The binder covers a largely helical surface of the target, a RhuM family protein from Bacteroidota. Aliphatic and aromatic side chains make up much of this surface, with charged and polar groups among them. The binder is an 87-residue minibinder that meets it with two helices and a loop.

Target sequence: NKLLWAISQNTAAELVYRRVDASLPLLGMKSYDKPKAKSVTKQEVSIAKNYLDENEIKLLGLLVEQYLAFAETMAQQQTPMYMKDWIARLDGILQLNGRELLTHAGKISHDSALKKSSAEFEKYKLKQAAIEKEQSLKEIEEDIKRLKK

Starting binder: SDFTLEEILVFAAMLVYQISRLIQKVEKSGDKKDISKLKKIKRELRDLLMDIFVSEDDDENVERFLEQFLKLYRDFVEIVRSIEEKS

Predicted complex (target, then binder):
Amino acid sequence: NKLLWAISQNTAAELVYRRVDASLPLLGMKSYDKPKAKSVTKQEVSIAKNYLDENEIKLLGLLVEQYLAFAETMAQQQTPMYMKDWIARLDGILQLNGRELLTHAGKISHDSALKKSSAEFEKYKLKQAAIEKEQSLKEIEEDIKRLKK
Amino acid sequence: SDFTLEEILVFAAMLVYQISRLIQKVEKSGDKKDISKLKKIKRELRDLLMDIFVSEDDDENVERFLEQFLKLYRDFVEIVRSIEEKS
């Protein structure tokens, strides 16, 4: 949750709860990386990282690169590093980039997030079934029309 | 599991540090294939860091990411052994 908070000001549960929406494309998942031919699964809808937007993903990449650049710098200088040093530098990089550190458990429980993502998924499935039925009916109508000469 | 995702993330950064140290030691005299393999492991560690950053700290994720890290660590150790045998 600490790292997601630094990127989005949300815990994992908060991301899912606040961003899942059956009225949106792909239930609001903006970083969902799956071939368009595959259907969305219920499990995927509960995964917080799928709701990060493009700017949040870019920020994540930049923060990771800063941490890796620190690792390269320490290797170049041959500076001994211990577990505590690595943890402290991670916190320091987040704070240096103006990111607040998570100091609380968040406002949304895991159960609440799961309940909402499940409900929105069911709404989404009903909408997709209705769209597919309507498309099938249109195809039948076009086939009948084509048989007319 | 005995670890958190933050600890696995740090392990990945520590391995990047060790790989970079090794590349510096062997960049002029070492086998280019070994250096290329080391660089590949660094790219995979970066990808692992990206995935850990966006993941919830639960037992399933910890086990999955720890397994991924340990595979990369074993790959690194094999390359270290190969380099030592050539020296």

Every structure and binding outcome described here is computed, not measured. Each step makes one or more replacements in the parent, the best design up to that point.

## Step 1: V10L and Y17F

In the binder's first helix, Val10 rests on target Met83 and Trp86. Tyr17 lies against target Met74, Ala75 and Trp86 and hydrogen-bonds to the backbone of Thr79. Together, V10L and Y17F are predicted to diminish binding sharply, and the parent stays. No reliable bound arrangement emerges. Crowding by leucine and loss of the tyrosine hydroxyl are both possible causes.

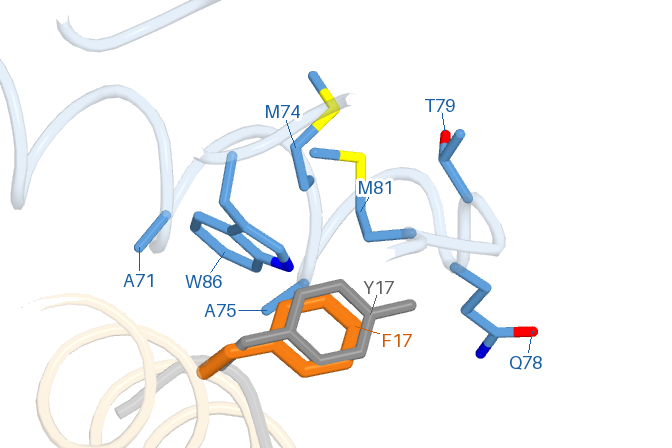
Y17F near target Met74, Ala75, Thr79 and Trp86, with the old side chain gray, the new one orange and target residues blue. In every panel, a dashed line is a polar contact in that particular model; some don't hold up in repeat predictions, and the text doesn't count them.

## Step 2: E6D

Binder Glu6, early in the first helix, forms a salt bridge with target Lys2. Shortening it to aspartate is predicted to diminish binding, so glutamate remains. Asp6 loses the bridge and touches target Ile87, probably leaving a poorly compensated charge beside a nonpolar group.

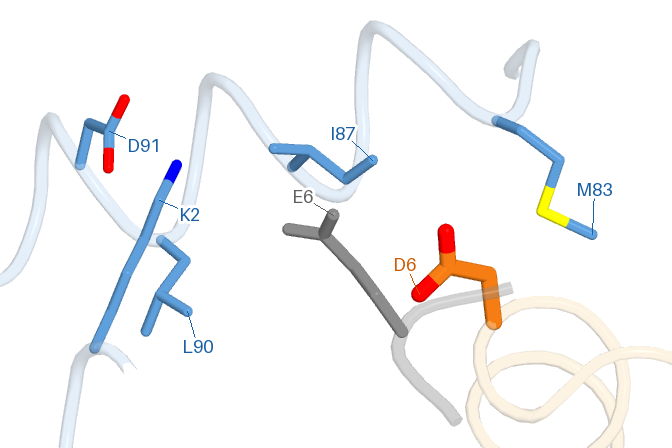
E6D with target Lys2, Ile87 and Asp91.

## Step 3: E6F and F11V

E6F removes the same link to target Lys2, while F11V shrinks a first-helix residue that touches target Met83. The prediction is diminished binding, and neither replacement is kept. The binder cannot be placed with confidence, so there are no dependable contacts to explain the loss or assign it to either position.

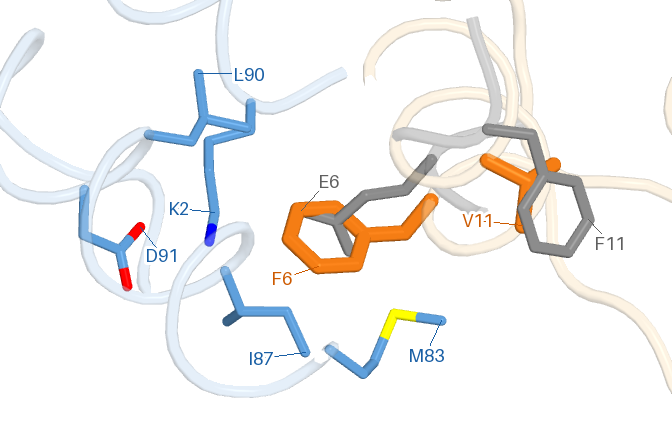
E6F and F11V with target Lys2, Met83 and Ile87.

## Step 4: Q24N

Farther along the first helix, binder Gln24 lies against target Gln76 and hydrogen-bonds to it. Q24N leaves predicted binding about level and is not adopted. The shorter amide retains the hydrogen bond but not the packing, and binder Arg21 loses touch with target Gln78. Those contacts appear to contribute little.

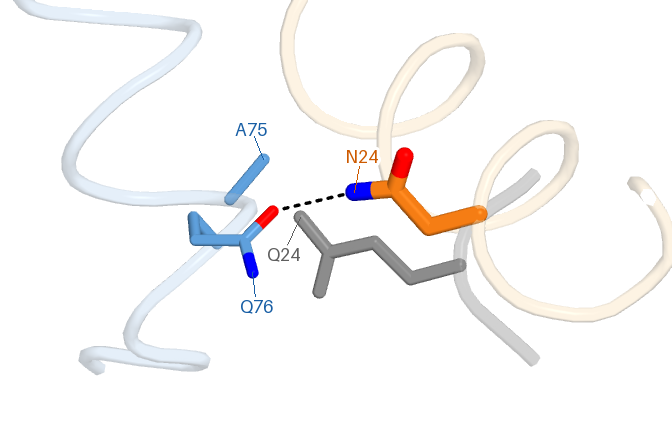
Q24N beside target Ala75 and Gln76.

## Step 5: V10A

V10A trims the binder valine that meets target Met83 and Trp86. This is predicted to boost binding, and the variant becomes the parent. Ala10 keeps only the Met83 contact, but binder Leu9, Met14 and Tyr17 now reach target Leu90, Met83 and Met81, respectively. A smaller side chain probably lets the helix settle more snugly, consistent with the result for the leucine-containing pair in step 1.

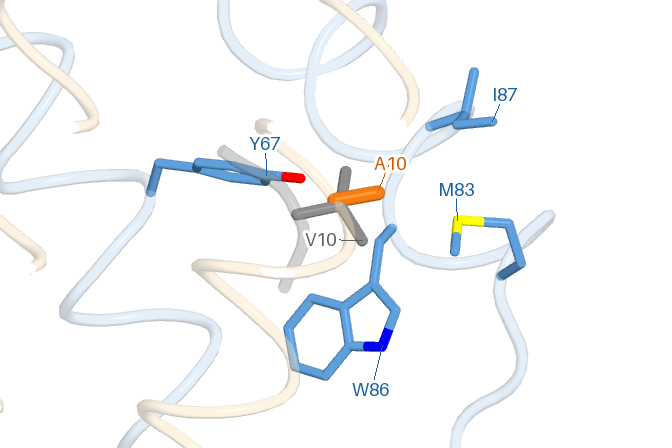
V10A with target Tyr67, Met83, Trp86 and Ile87.

## Step 6: E6I and R46K

Binder Glu6 now pairs with target Lys2, touches Ile87 and sits near the like charge of Asp91. In the second helix, binder Arg46 forms a salt bridge with target Glu65 and leans on Leu68. With E6I and R46K, predicted binding is essentially unchanged, and the parent stands. Lys46 preserves both interactions, while Ile6 rests on Lys2 and Ile87. Nonpolar contact and relief of repulsion may offset the lost bridge, a trade that aspartate could not make.

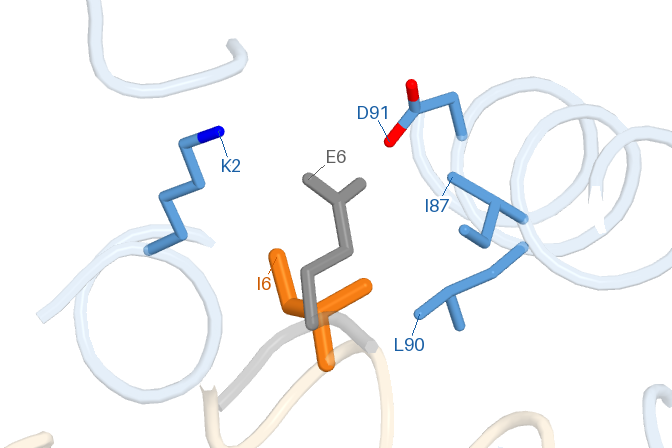
E6I among target Lys2, Ile87, Leu90 and Asp91.

## Step 7: A13L and S20D

In the first helix, binder Ala13 touches target Tyr67 and Trp86, and Ser20 hydrogen-bonds to target Glu72. The combination of A13L and S20D is predicted to boost binding and is carried forward. Leu13 meets the same aromatic rings, and target Tyr67 exchanges its contact with binder Leu9 for one with Phe53. Asp20 brings a like charge against Glu72, which would ordinarily be unfavorable. Better filling by leucine is thus a plausible explanation, although neither replacement is tested alone.

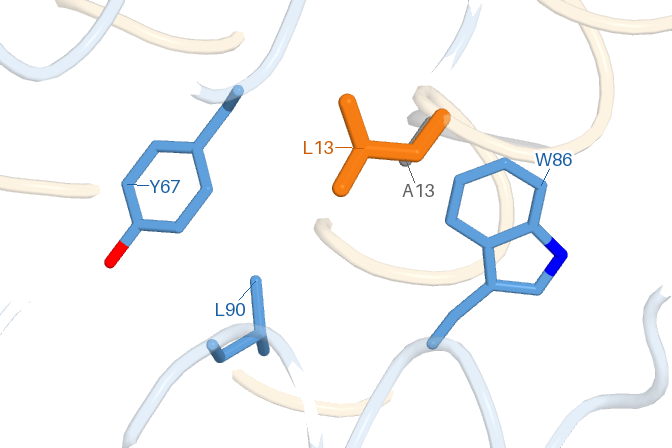
A13L with target Tyr67, Trp86 and Leu90.

## Step 8: M14D and Q24E

M14D and Q24E introduce acids where binder Met14 covers target Met83 and Trp86 and where Gln24 hydrogen-bonds to target Gln76. Predicted binding hardly moves, and the pair is set aside. Asp14 gives up Met83 but stays against Trp86 and hydrogen-bonds to it, perhaps compensating for the lost nonpolar contact. Glu24 only grazes target Ala75 and Gln76, again suggesting a minor role for position 24.

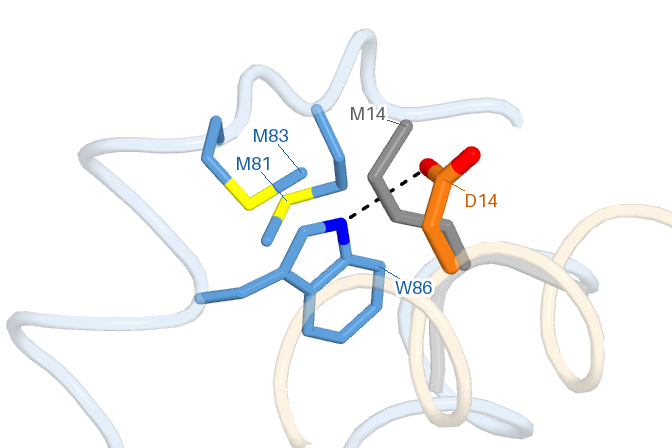
M14D near target Met81, Met83 and Trp86.

## Step 9: F53M

Binder Phe53, in the second helix, occupies a patch formed by target Leu3, Leu60, Val64 and Tyr67. Methionine here is predicted to bind about equally well, so the parent is retained. Met53 keeps these partners and adds target Leu63. The patch seems to need hydrophobic bulk more than an aromatic ring.

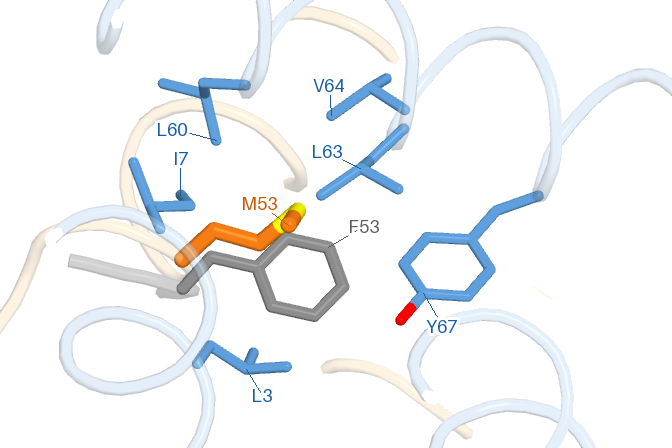
F53M with target Leu3, Leu60, Leu63, Val64 and Tyr67.

## Step 10: L9H and V54I

Binder Leu9 touches target Leu90 from the first helix, and Val54 meets target Leu4, Lys49 and Leu60 from the second. L9H with V54I is predicted to diminish binding and goes no further. Ile54 keeps the valine's partners, His9 lies against target Tyr67 and Leu90, and binder Glu56 gains a hydrogen bond to the backbone of target Ala13. The contacts show no obvious defect, though partly burying a polar histidine may be costly.

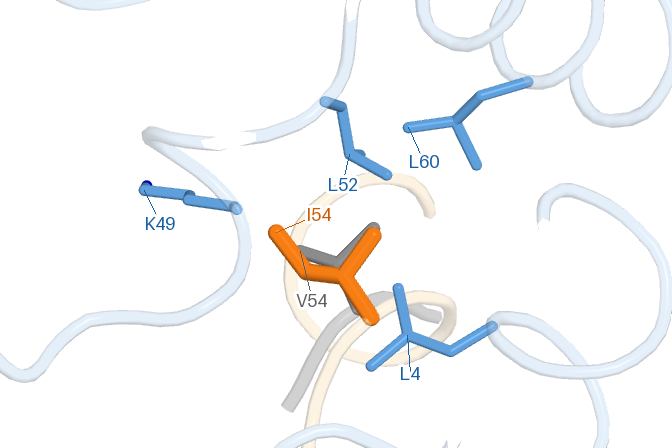
V54I with target Leu4, Lys49, Leu52 and Leu60.

## Step 11: L9A and F11Q

L9A shortens the binder side chain on target Leu90, and F11Q makes the one on target Met83 polar. No appreciable change in binding is predicted, and neither is retained. Ala9 scarcely reaches Leu90, while Gln11 still touches Met83. Nearby contacts rearrange, with binder Leu13 picking up Leu90 and Ala10 moving from Met83 to target Trp86. Neither large hydrophobic residue appears essential, perhaps because its neighbors can adjust.

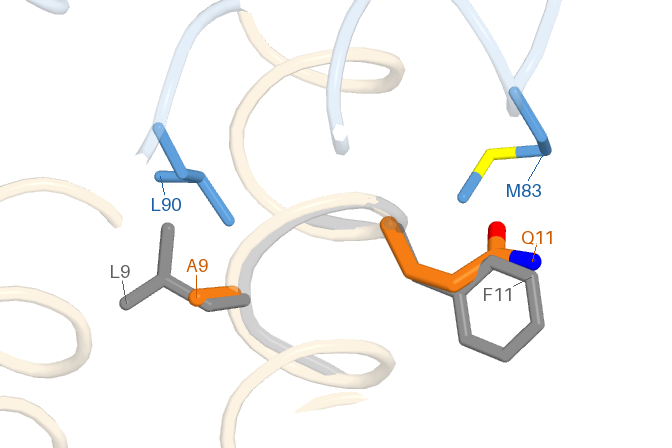
F11Q and L9A with target Met83 and Leu90.

## Step 12: L13Q and E56M

Binder Leu13 sits against target Tyr67 and Trp86, while Glu56, in the loop, touches target Ala12 and hydrogen-bonds to His110. A large drop in predicted binding follows L13Q and E56M, and both are discarded. Gln13 still meets the rings and hydrogen-bonds to the Tyr67 backbone, but binder Glu6 and Leu9 leave target Leu90, and Met14 leaves Met83. Met56 spreads over target Ala12, Ala13, Val16 and His110 without the hydrogen bond. An amide in the aromatic site may unsettle the first helix, although the loop replacement could also contribute.

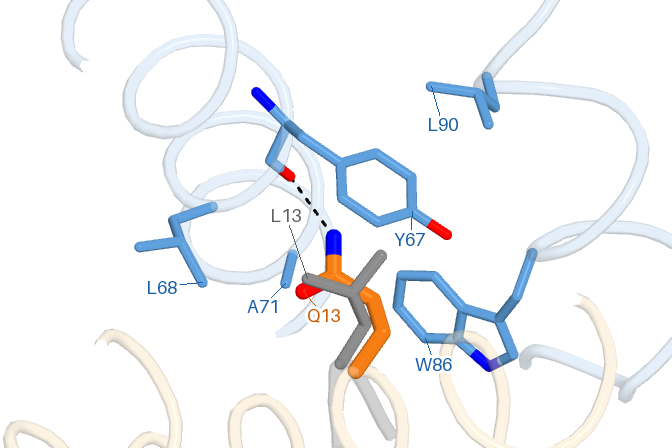
L13Q with target Tyr67, Ala71 and Trp86.

## Step 13: V54S

V54S puts a small polar group where the binder's valine contacts target Leu4, Lys49 and Leu60. It is predicted to diminish binding, leaving the parent in place. Ser54 touches only Lys49. The loss of both leucine contacts suggests that this position needs a nonpolar side chain large enough to reach them.

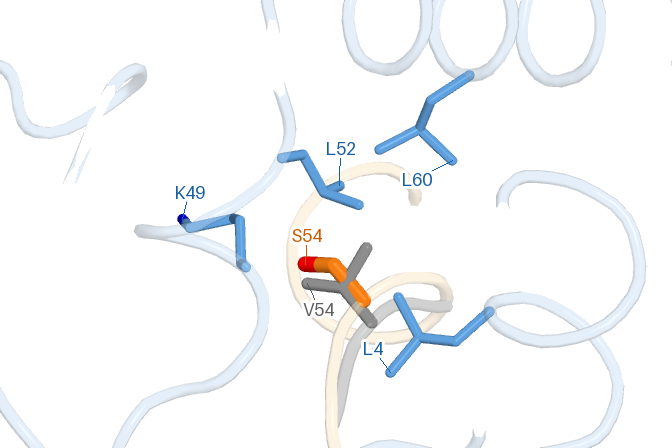
V54S with target Leu4, Lys49 and Leu60.

## Step 14: L13Y

L13Y places an aromatic ring at the binder position facing target Tyr67 and Trp86. This single replacement is predicted to diminish binding greatly, and leucine stays. Tyr13 touches both rings, but binder Val16 loses target Ala71, and the second helix makes new contacts with target Leu52 and Leu90. Tyrosine may be too bulky or too polar for the site. Together with the alanine and glutamine variants, this points to a medium-sized aliphatic residue.

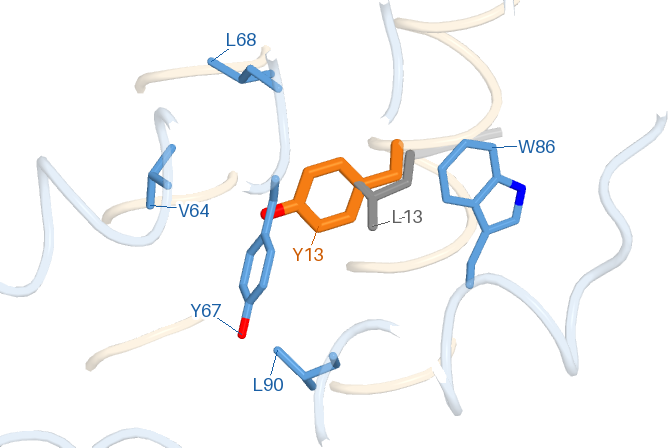
L13Y with target Tyr67, Leu68, Trp86 and Leu90.

## Step 15: F11L and V16L

In the first helix, binder Phe11 contacts target Met83, and Val16 contacts target Leu68 and Ala71. Leucine at both positions has little effect on predicted binding and is not taken up. Leu11 keeps Met83, whereas Leu16 keeps only Leu68. Binder Tyr17 gains packing against target Thr79 as binder Leu49 loses Leu68, so the small shifts may cancel.

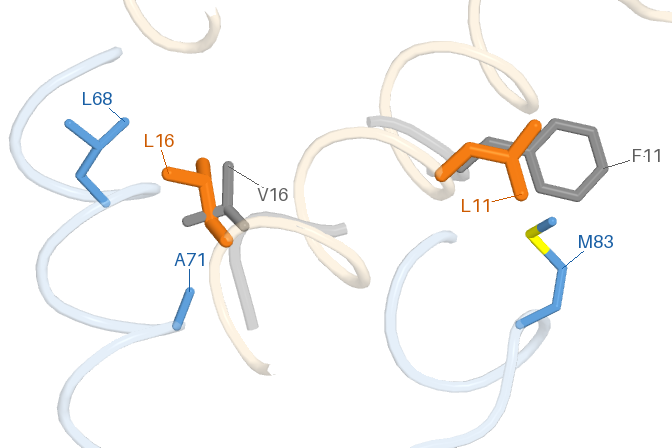
V16L and F11L with target Leu68, Ala71 and Met83.

## Step 16: Y17F and V54P

Y17F removes the binder hydroxyl that bonds to the backbone of target Thr79, and V54P alters the residue on target Leu4, Lys49 and Leu60. The pair is predicted to diminish binding and is dropped. Phe17 preserves the packing on target Met74, Ala75 and Trp86 without the hydrogen bond. Pro54, like serine, reaches only Lys49 and may also distort the helix. Either replacement could account for the decline.

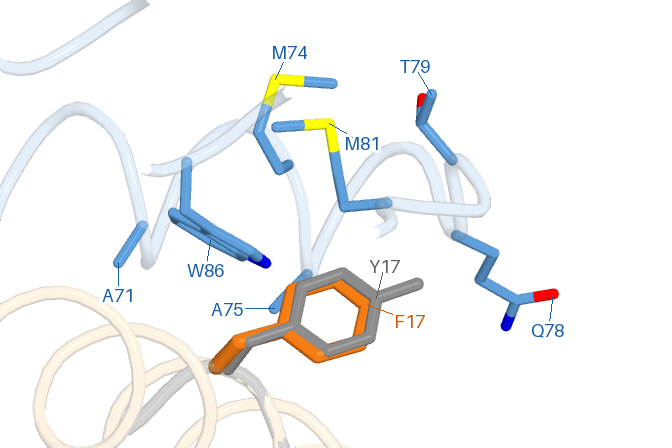
Y17F with target Met74, Ala75, Thr79 and Trp86.

## Step 17: F11L and K42E

F11L again changes the binder's contact with target Met83, and K42E reverses a second-helix charge that pairs with target Glu72. Binding is predicted to stay much the same, as does the choice of parent. Leu11 holds on to Met83, while Glu42 has no persistent partner. The salt bridge seems dispensable, possibly because water competes for it.

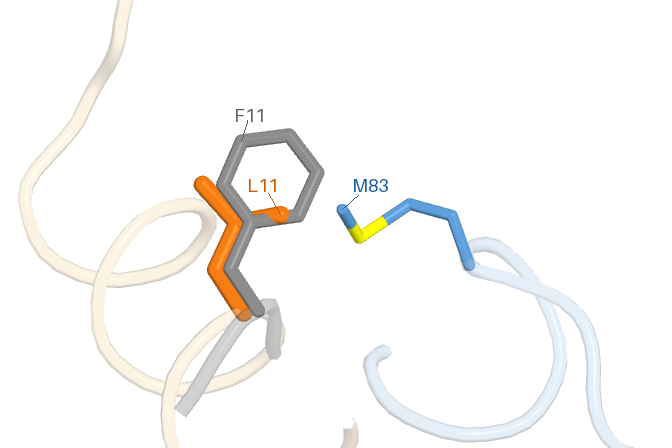
F11L beside target Met83.

## Step 18: L49G and F53H

In the second helix, binder Leu49 covers target Val64 and Leu68, and Phe53 contacts target Leu3, Leu60, Val64 and Tyr67. L49G and F53H are predicted to diminish binding severely, and the parent is kept. Gly49 makes only a glancing contact with Val64. His53 loses Val64 but touches target Ile7 and hydrogen-bonds to Tyr67 and, through its backbone, to Leu4. These bonds apparently cannot repay the lost hydrophobic cover, and glycine may also loosen the helix.

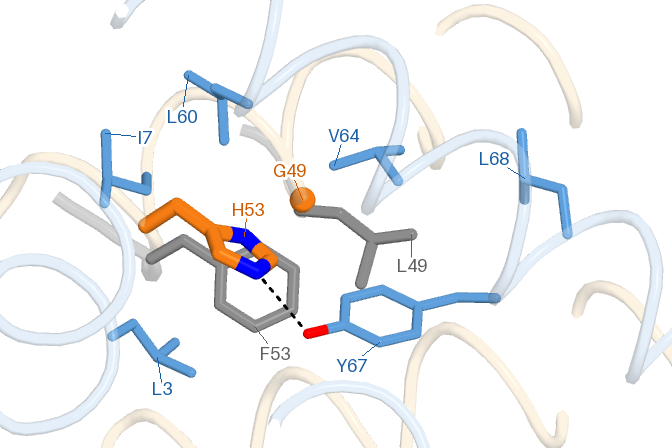
F53H and L49G with target Leu3, Leu60, Val64, Tyr67 and Leu68.

## Step 19: M50K and V54I

Binder Met50 lies across target Leu60, Gly61 and Val64, one helical turn from Val54, which meets target Leu4, Lys49 and Leu60. M50K with V54I is predicted to boost binding, and this design becomes the parent. Lys50 retains Leu60 and Val64, presumably through its hydrocarbon stem, while Ile54 exchanges Leu4 for target Leu52. Binder Phe53 gains target Ile7 and loses Val64, and the links from binder Asp51 to target Lys49 and from Glu56 to target His110 disappear. Repacking may explain the gain, but neither replacement can be credited alone. V54I also appears in step 10, so its accompanying replacement evidently matters.

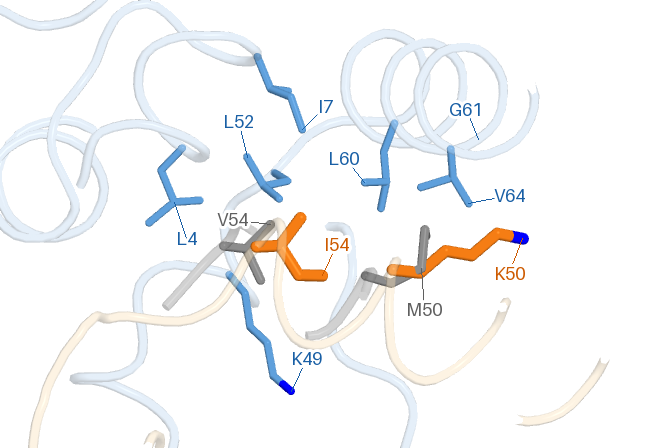
V54I and M50K with target Lys49, Leu52, Leu60 and Val64.

## The resulting design and the target's preferences

The best design carries V10A, A13L, S20D, M50K and V54I. Its interface is modelled with confidence, and it is predicted to bind far better than the starting binder.

Final binder: SDFTLEEILAFALMLVYQIDRLIQKVEKSGDKKDISKLKKIKRELRDLLKDIFISEDDDENVERFLEQFLKLYRDFVEIVRSIEEKS

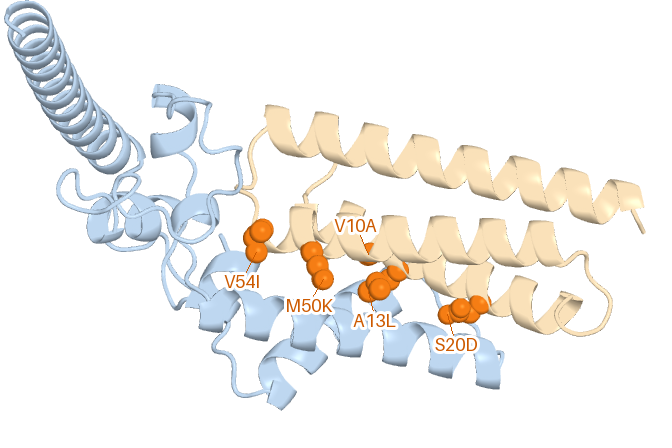
The whole final complex, with the target pale blue, the binder pale orange and side chains that differ from the start as orange spheres.

The predictions favor closely fitted hydrophobic contacts from both binder helices. In the first, position 10 does best with a small alanine against target Met83, and position 13 with leucine against target Tyr67 and Trp86. Tyrosine is the safer choice at position 17, where it combines packing with a hydrogen bond to the target backbone, although its hydroxyl is never tested alone.

In the second helix, the predictions favor keeping leucine at position 49 over target Val64 and Leu68, phenylalanine or methionine at 53 by target Leu3, Leu60 and Tyr67, and valine or isoleucine at 54 against Leu60. Isoleucine is favored in combination with binder Lys50. Binder positions 11, 14, 24 and 42 are more permissive, and position 6 accepts glutamate or isoleucine.

The clearest replacements to avoid are aspartate at position 6, tyrosine at 13 and serine at 54. Paired replacements also argue against a larger residue at 10, polar residues at 9, 13 and 53, and glycine or proline in the second helix. Across these predictions, added hydrogen bonds do not make up for disturbed packing in the hydrophobic center of the interface.